# Design review: an antibody Fv against a helix-turn-helix domain protein

The target is a helix-turn-helix domain protein from Bacillota, and its sequence is: MDNKNIIRELRVKRGLSQEELAEKVYVTRQAVSRWENGDTVPNTETLKLLSVLFEVSINTILGSPRKLICQCCGMPLDDSVLSREADGTFNEDYCKWCYTDGKYVYSSLDELIDFLADHISNEQFTSEQAREYLSKTLPELSHWKK

The starting binder is an antibody Fv with a heavy chain (HC) and a light chain (LC), each numbered sequentially from its first residue: VH: EVQLVQSGAEVKKPGASVKVSCKASGYDFTNYNMYWVRQAPGQGLEWIGEIWEFWNVSNFNEKFKSRATLTVDTSTSTAYLELSSLRSEDTAVYYCARDETWSYWGQGTLVTVSS VL: DIQMTQSPSSLSASVGDRVTITCKASQNVRKLLAWFQQKPGKAPKGLIRSATYLYSGVPSRFSGSGSGTDFTLTISSLQPEDFATYYCQQDQPFSQTFGQGTKVEIK

Here is the predicted structure of the unmutated complex.
């Protein structure tokens, strides 16, 4: 589904006219019309407002093939596991388990590794092997880089 | 559209095993967790366990840990719950559900354990 | 190992009433709590995720509140189609627990 149809579909599903949508996100009706025709893309602040209004990620609104991953734990992200800021807006950098209600859950990389290693190990991938894997991969994520 | 279609009802004797399938369609099966929940007649919902495809691990409610196995077959987009050493108390409807919103549930599989 | 306790276990109410269901966690679950509705013979249906956020298509008469250990589901004006059993569920990674359920009967 390309991005020019996504905004229209979300708007129509909510029963909103172009004017009503424009009012809710503080733009002109003409701006909405241009988005839906594919002439322009909403700016970043407008995308955040649309994301909150429609309860979908900005990545979904854009129809982007961009793969989102949690910058704390490395898991893939979709709309249901995205974290939220305290004001309810989606944060596309973290999953809901690493960043909750505007706060980071894990205070250190070692804390996160301890937790994950206990839960992602099994008979064939021991806790020690999981710790080694996580110690090599997690520091490369933007949350842990300096 | 996302769909989760489960295998048909089963009747088993105590001591046997059952394997319930959950075929997924309409999404990338390898990027999502699958949850298994059961509901005995007249009772509430009980989490059995979950499989995290990304991490390739299963986690279980302690009650089921020794008797339950969760597997996936990515070539057919099918998840499986196997429960062994069945008892009459295991009579229930078994559900699969997709993690990200718990908004996608299978239709349920009735497993009846009777002598 | 997180226990979830719902109150009440059942209630009867009239169309138009305000209905409140509570859920208490034995440990801090932050805001990672969901609410489900289940009608007889059907699979559960999601109502609320992350304590306060409605699933798409859920009527605005449903609302959720709370964080930490104490959570509330509110139906502001009960409708005939809201006859169901409601479950809370904590959503920590690798561990899930449902409350025992609250049956709402319409009189």
């Amino acid at each position: 589904m390309d991005n020019k149809n996504i905004i229209r579909e979300l708007r129509v599903k909510r029963g909103l006219s172009q004017e009503e949508l424009a009012e809710k996100v503080y733009v002109t009706r003409q701006a909405v019309s241009r988005w839906e025709n594919g002439d322009t893309v909403p700016n970043t602040e407008t995308l955040k407002l649309l994301s909150v209004l429609f309860e979908v990620s900005i990545n979904t609104i854009l129809g982007s093939p961009r793969k989102l991953i949690c910058q704390c734990c490395g898991m893939p992200l979709d709309d249901s596991v995205l974290s939220r800021e305290a004001d309810g807006t989606f944060n596309e950098d973290y999953c809901k388990w690493c960043y909750t209600d505007g706060k980071y859950v894990y205070s250190s990389l070692d804390e996160l590794i301890d937790f994950l290693a206990d839960h992602i190990s099994n008979e064939q991938f021991t806790s020690e092997q999981a710790r080694e894997y996580l110690s090599k991969t997690l520091p490369e994520l933007s949350h842990w880089k300096k | 559209e996302v769909q989760l279609v489960q295998s048909g009802a089963e009747v088993k004797k105590p001591g046997a095993s059952v394997k319930v399938s959950c075929k997924a369609s309409g999404y990338d099966f390898t990027n999502y967790n699958m949850y298994w929940v059961r509901q005995a007649p007249g009772q509430g919902l009980e989490w059995i366990g979950e499989i995290w495809e990304f991490w390739n691990v299963s986690n279980f409610n302690e009650k089921f840990k020794s008797r339950a196995t969760l597997t996936v077959d990515t070539s057919t987009s099918t998840a499986y719950l196997e429960l062994s050493s069945l008892r009459s108390e295991d009579t229930a409807v078994y559900y699969c559900a997709r993690d990200e919103t718990w908004s996608y549930w299978g239709q349920g599989t009735l497993v009846t354990v009777s002598s | 190992d997180i226990q979830m306790t719902q109150s009440p276990s059942s209630l009867s109410a009239s169309v138009g009433d305000r209905v409140t269901i509570t859920c208490k966690a034995s440990q801090n679950v932050r805001k990672l709590l969901a609410w489900f509705q289940q009608k007889p013979g059907k699979a559960p249906k999601g109502l609320i995720r992350s304590a306060t956020y409605l699933y798409s298509g859920v009527p605005s008469r449903f609302s959720g509140s709370g964080s930490g250990t104490d959570f509330t589901l509110t139906i502001s004006s009960l409708q005939p189609e809201d006859f169901a059993t409601y479950y809370c569920q904590q959503d920590q990674p690798f561990s899930q627990t449902f409350g025992q359920g609250t049956k709402v009967e319409i009189k």

Every structure here is computed rather than measured, and so is every change in binding, which reflects how a structure prediction model rates the interface of each variant.

## CDR-H3, CDR-H1 and CDR-L1 against the acidic loops

The first variant carries the substitution T101R in HC. T101 sits in CDR-H3, where it packs against target S80. Introduced into this binder, T101R is a neutral change for predicted binding, so the current lead stays as it is. In the model, R101 forms a salt bridge with target D79, but HC E100 loses its packing on S80 and LC L32 loses its packing on target W97. The new charge pair is probably offset by those losses.

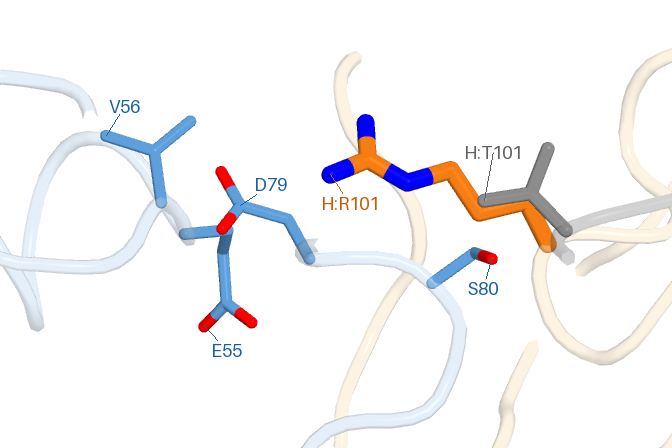
HC T101R, with the old side chain in gray, the new one in orange and target residues E55, V56, D79 and S80 in blue. These views use one predicted model apiece and draw its polar contacts as dashes; the discussion ignores those that don't recur across predictions.

The next variant is HC Y32F. Y32 belongs to CDR-H1 and rests against target D78. Scored against the current lead, the Y32F variant gets a predicted verdict of inconsequential, and it is not carried forward. F32 has no lasting contact with the target. Since the substitution removes only a hydroxyl, the tyrosine's touch on D78 likely contributes little.

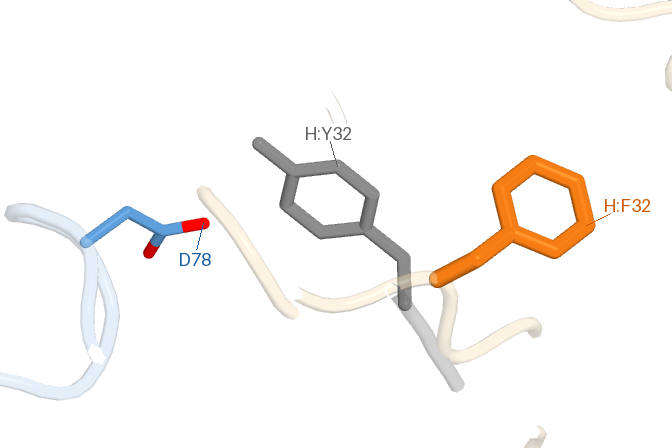
HC Y32F beside target residue D78.

In CDR-L1, the substitution is LC K31S. K31 packs on target D101 and forms a salt bridge with it. The K31S variant of the binder gains predicted affinity, by a plain margin, and becomes the current lead. S31 is much smaller and uncharged, yet it still makes a hydrogen bond to D101. A compact polar group seems to be enough here, though the contacts alone don't explain why it should outdo a charge pair.

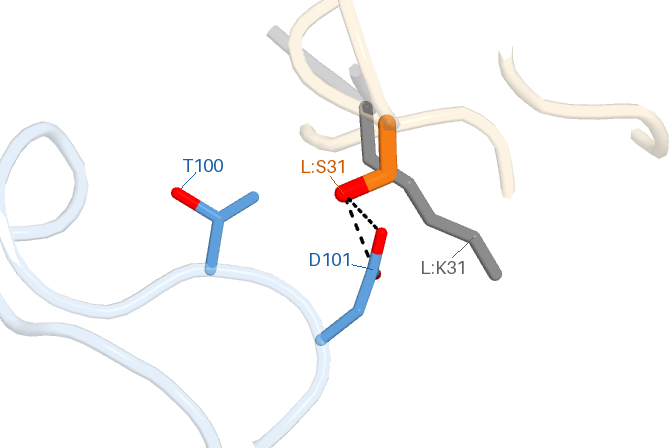
LC K31S beside target residues T100 and D101.

## CDR-H2 and its CDR-H1 neighbor

The substitution HC F54L falls in CDR-H2. F54 lies across target G74, M75 and P76. Relative to the current lead, F54L weakens the predicted association with the target, and the phenylalanine stays. L54 keeps only P76. Nearby, HC W52 loses its packing on W97 and HC W55 loses L116, while HC N31 picks up a hydrogen bond to target K67. Leucine is smaller and has no aromatic ring, so it probably covers this surface less well.

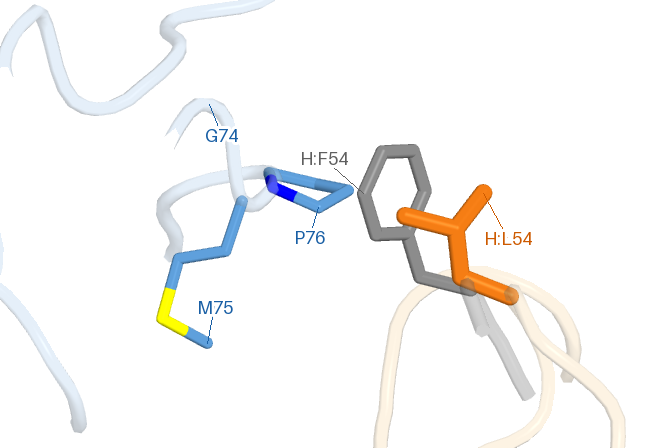
HC F54L beside target residues G74, M75 and P76.

HC N33Q changes a CDR-H1 residue that makes only marginal contact with target W97. Introduced into this binder, N33Q is a neutral change for predicted binding, and the current lead is kept. Q33 reaches toward target M75 and V81 instead, again only marginally. Exchanging one uncharged polar side chain for a slightly longer one probably matters little where contact is so light.

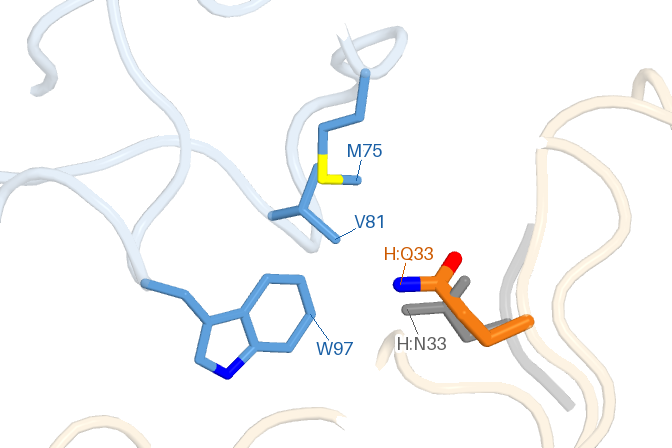
HC N33Q beside target residues M75, V81 and W97.

## The light-chain face

LC L32R places a charged side chain in CDR-L1. L32 packs on target K96 and T100. Scored against the current lead, the L32R variant gets a predicted verdict of strongly detrimental, and it is dropped. R32 still lies against K96 and T100, but it now brings a positive charge close to the positive K96. Elsewhere, LC R49 trades its salt bridge with target E55 for packing on R84, LC Y53 loses R84, and HC N31 loses P76. Repulsion between like charges is the likeliest cause.

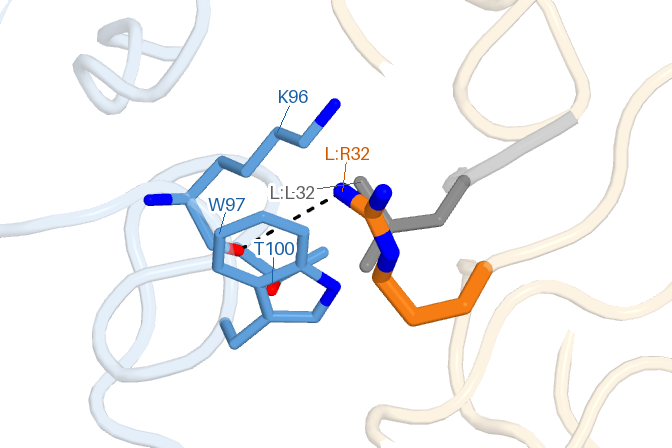
LC L32R beside target residues K96, W97 and T100.

LC L54M is a CDR-L2 substitution. L54 only grazes target E55. The L54M variant of the binder keeps its predicted affinity, and the current lead doesn't change. M54 has no lasting contact with the target. One hydrophobic side chain replaces another at a place that appears to lie outside the working interface.

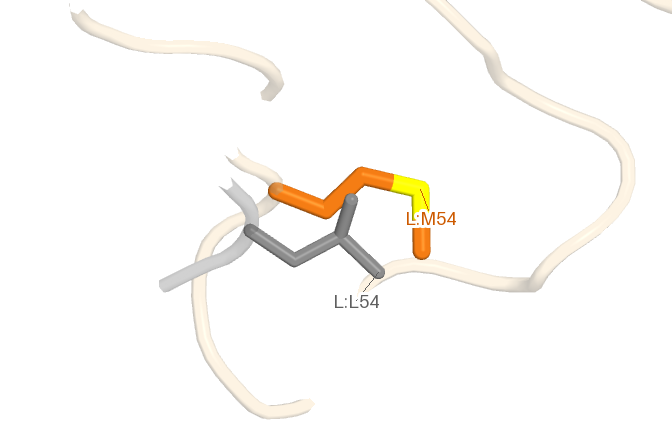
LC L54M, where no target residue is close enough to be drawn.

In CDR-L3, the substitution is LC F94M. F94 packs on target F115, L116 and H119. Relative to the current lead, F94M weakens the predicted association with the target, and F94 is retained. M94 holds on to H119 alone, and HC F54 loses its packing on G74. Methionine is hydrophobic too, so the missing aromatic ring is the probable reason.

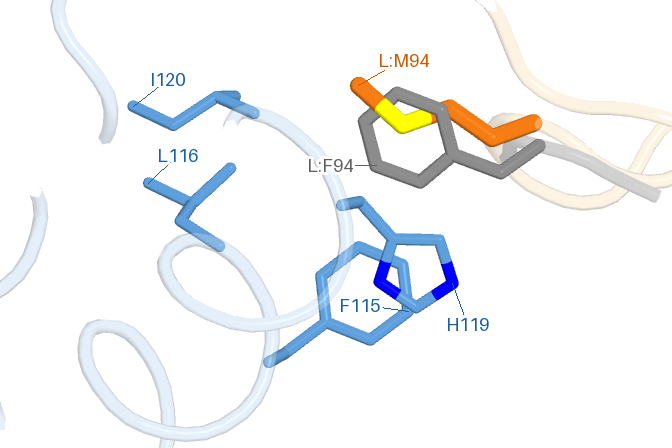
LC F94M beside target residues F115, L116, H119 and I120.

## CDR-H2 again, then both chains together

HC W55T alters the CDR-H2 tryptophan that packs on target M75, L116 and I120. Introduced into this binder, W55T is a setback for predicted binding, so W55 stays in the current lead. T55 has no lasting contact with the target, HC F54 loses G74, and HC N31 loses P76. Threonine is probably too small to replace the broad hydrophobic surface of tryptophan.

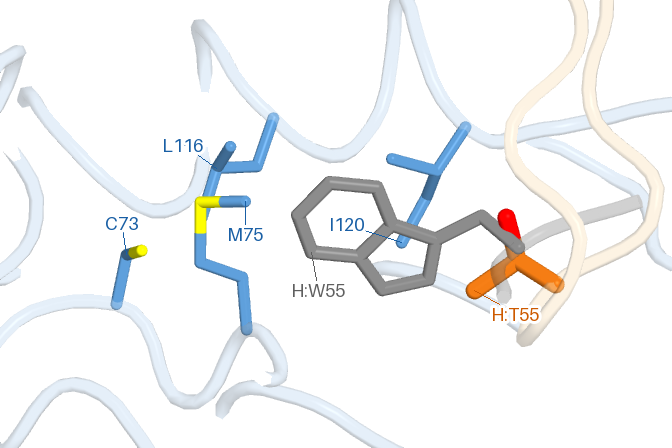
HC W55T beside target residues C73, M75, L116 and I120.

The next variant combines three substitutions: HC Y32L, HC E100G and LC P93M. In the current lead, Y32 makes no lasting target contact. E100, in CDR-H3, packs on target S80 and makes a backbone hydrogen bond to it, but its negative charge sits close to that of D78. P93, in CDR-L3, packs on target W97 and F115. Scored together, the three get a predicted verdict of beneficial, by a plain margin, and all are carried forward as the new lead.

L32 still has no lasting contact, and G100 only skims D79 and S80. M93 keeps W97 and F115 and adds M75. Around them, HC D99 gains packing on S80, HC T101 on V56 and HC W102 on L10, while LC R49 gives up its salt bridge with E55. Removing the like charge near D78 and adding hydrophobic contact through M93 may both help, but no variant separates the three.

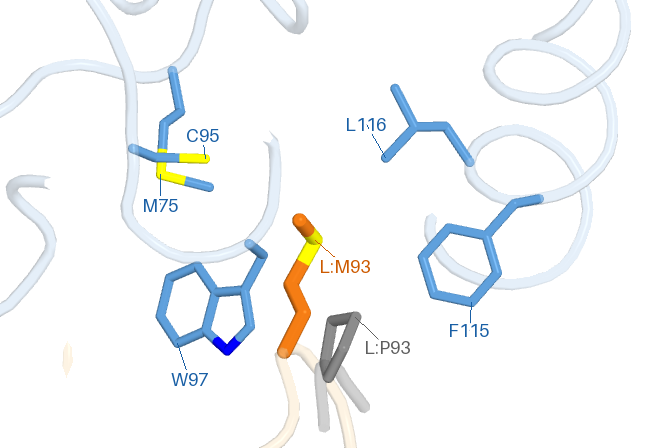
LC P93M, one of three combined substitutions, beside target residues M75, C95, W97, F115 and L116.

Another triple variant follows: HC W52R, LC Y53Q and LC F94Y. W52 packs on target M75 and W97, Y53 on R84 and G88, and F94 on F115, L116 and H119. The variant loses predicted affinity, and none of its substitutions is kept. R52 retains only W97, Q53 makes only faint contact with R84, E85, A86 and G88, and Y94 loses L116. HC F54 and HC W55 both lose M75. New packing of HC Y27 on L10, HC W55 on Y133 and HC V57 on N122 doesn't make up for this. The set as a whole probably costs hydrophobic contact, but the share of each substitution is unknown.

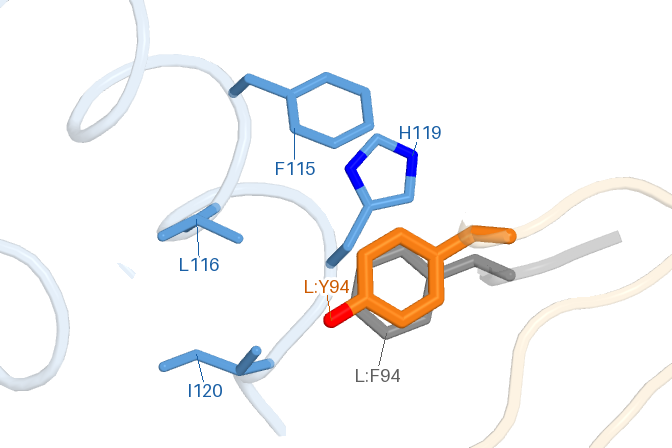
LC F94Y, one of three combined substitutions, beside target residues F115, L116, H119 and I120.

## The edge of CDR-H2 and the CDR-H3 loop

HC N59T lies at the edge of CDR-H2, where N59 lightly touches target H119. Relative to the current lead, N59T does not alter the predicted association with the target, and the asparagine remains. T59 touches H119 just as lightly, while HC T101 loses its packing on V56. Both side chains are small and polar, which fits the lack of change.

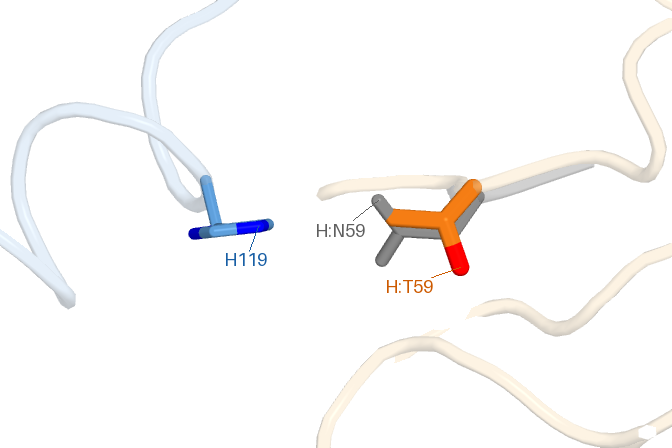
HC N59T beside target residue H119.

HC G100I returns to the CDR-H3 position that now holds glycine, which only skims target D79 and S80. Introduced into this binder, G100I is a neutral change for predicted binding, and glycine stays in the current lead. I100 makes similarly slight contact with D78 and S80. HC N56 gains a backbone hydrogen bond to target N122, and the HC N59 side chain gains one to the backbone of H119. The contacts don't show why these gains bring no benefit.

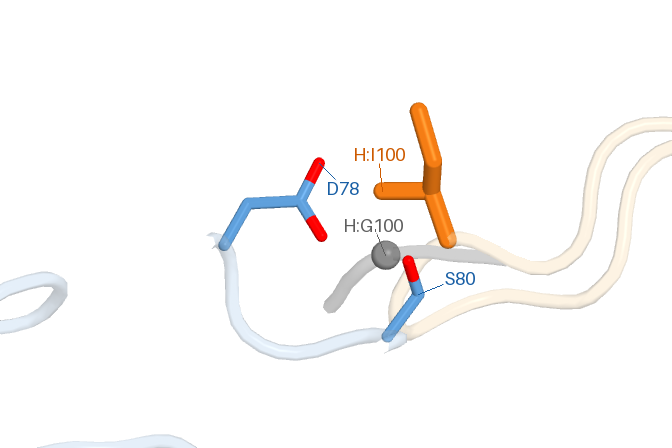
HC G100I beside target residues D78 and S80.

HC W102E is also in CDR-H3. W102 packs on target E9, L10 and K13. Scored against the current lead, the W102E variant gets a predicted verdict of beneficial, by a plain margin, and it becomes the new lead. E102 gives up the broad packing and forms a salt bridge with K13. Pairing opposite charges probably suits this spot better than a large hydrophobic ring does.

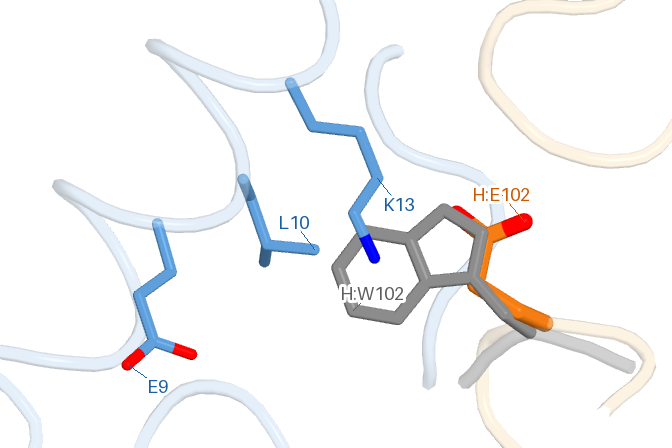
HC W102E beside target residues E9, L10 and K13.

## The final design

The last variant is the best overall, and its predicted binding is far better than that of the starting binder. It carries HC Y32L, E100G and W102E with LC K31S and P93M: VH: EVQLVQSGAEVKKPGASVKVSCKASGYDFTNLNMYWVRQAPGQGLEWIGEIWEFWNVSNFNEKFKSRATLTVDTSTSTAYLELSSLRSEDTAVYYCARDGTESYWGQGTLVTVSS VL: DIQMTQSPSSLSASVGDRVTITCKASQNVRSLLAWFQQKPGKAPKGLIRSATYLYSGVPSRFSGSGSGTDFTLTISSLQPEDFATYYCQQDQMFSQTFGQGTKVEIK

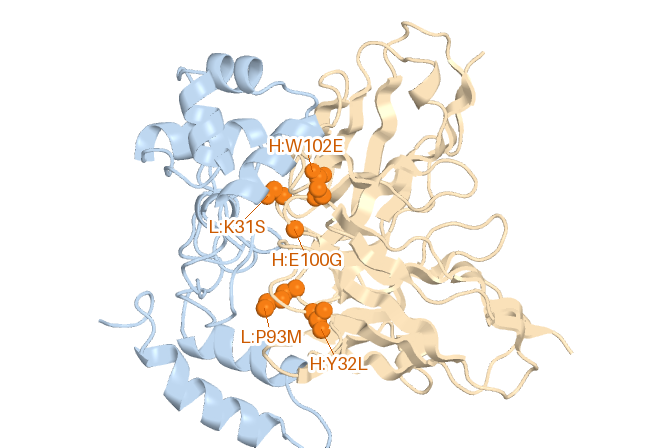
The whole final complex, with the target in pale blue, the binder in pale orange and the side chains that differ from the start as orange spheres.

## What this target wants from a binder

The predictions favor a binder that covers the target's hydrophobic surface with large side chains and matches charge at its rim. HC W52, F54 and W55, with LC M93 and F94, span target M75, W97, F115, L116, H119 and I120. Keep aromatic residues at HC 54 and 55 and at LC 94, where leucine, threonine and methionine respectively are each predicted to cost affinity. The case for HC W52, LC Y53 and phenylalanine over tyrosine at LC 94 is weaker, because those substitutions were only modelled together.

At LC 32, keep a hydrophobic residue and avoid positive charge beside target K96. LC D91, never varied, forms a salt bridge with that same lysine and looks worth keeping. At LC 31, a small polar residue facing D101 is favored over lysine. At HC 102, an acidic residue facing K13 is favored over tryptophan.

Near target D78, avoiding negative charge at HC 100 is sensible but unproven, since E100G came with two other substitutions; glycine and isoleucine are predicted to perform alike there. LC M93 carries the same doubt. The substitutions modelled at HC 33, HC 59, HC 101 and LC 54 make little predicted difference, so effort is better spent elsewhere.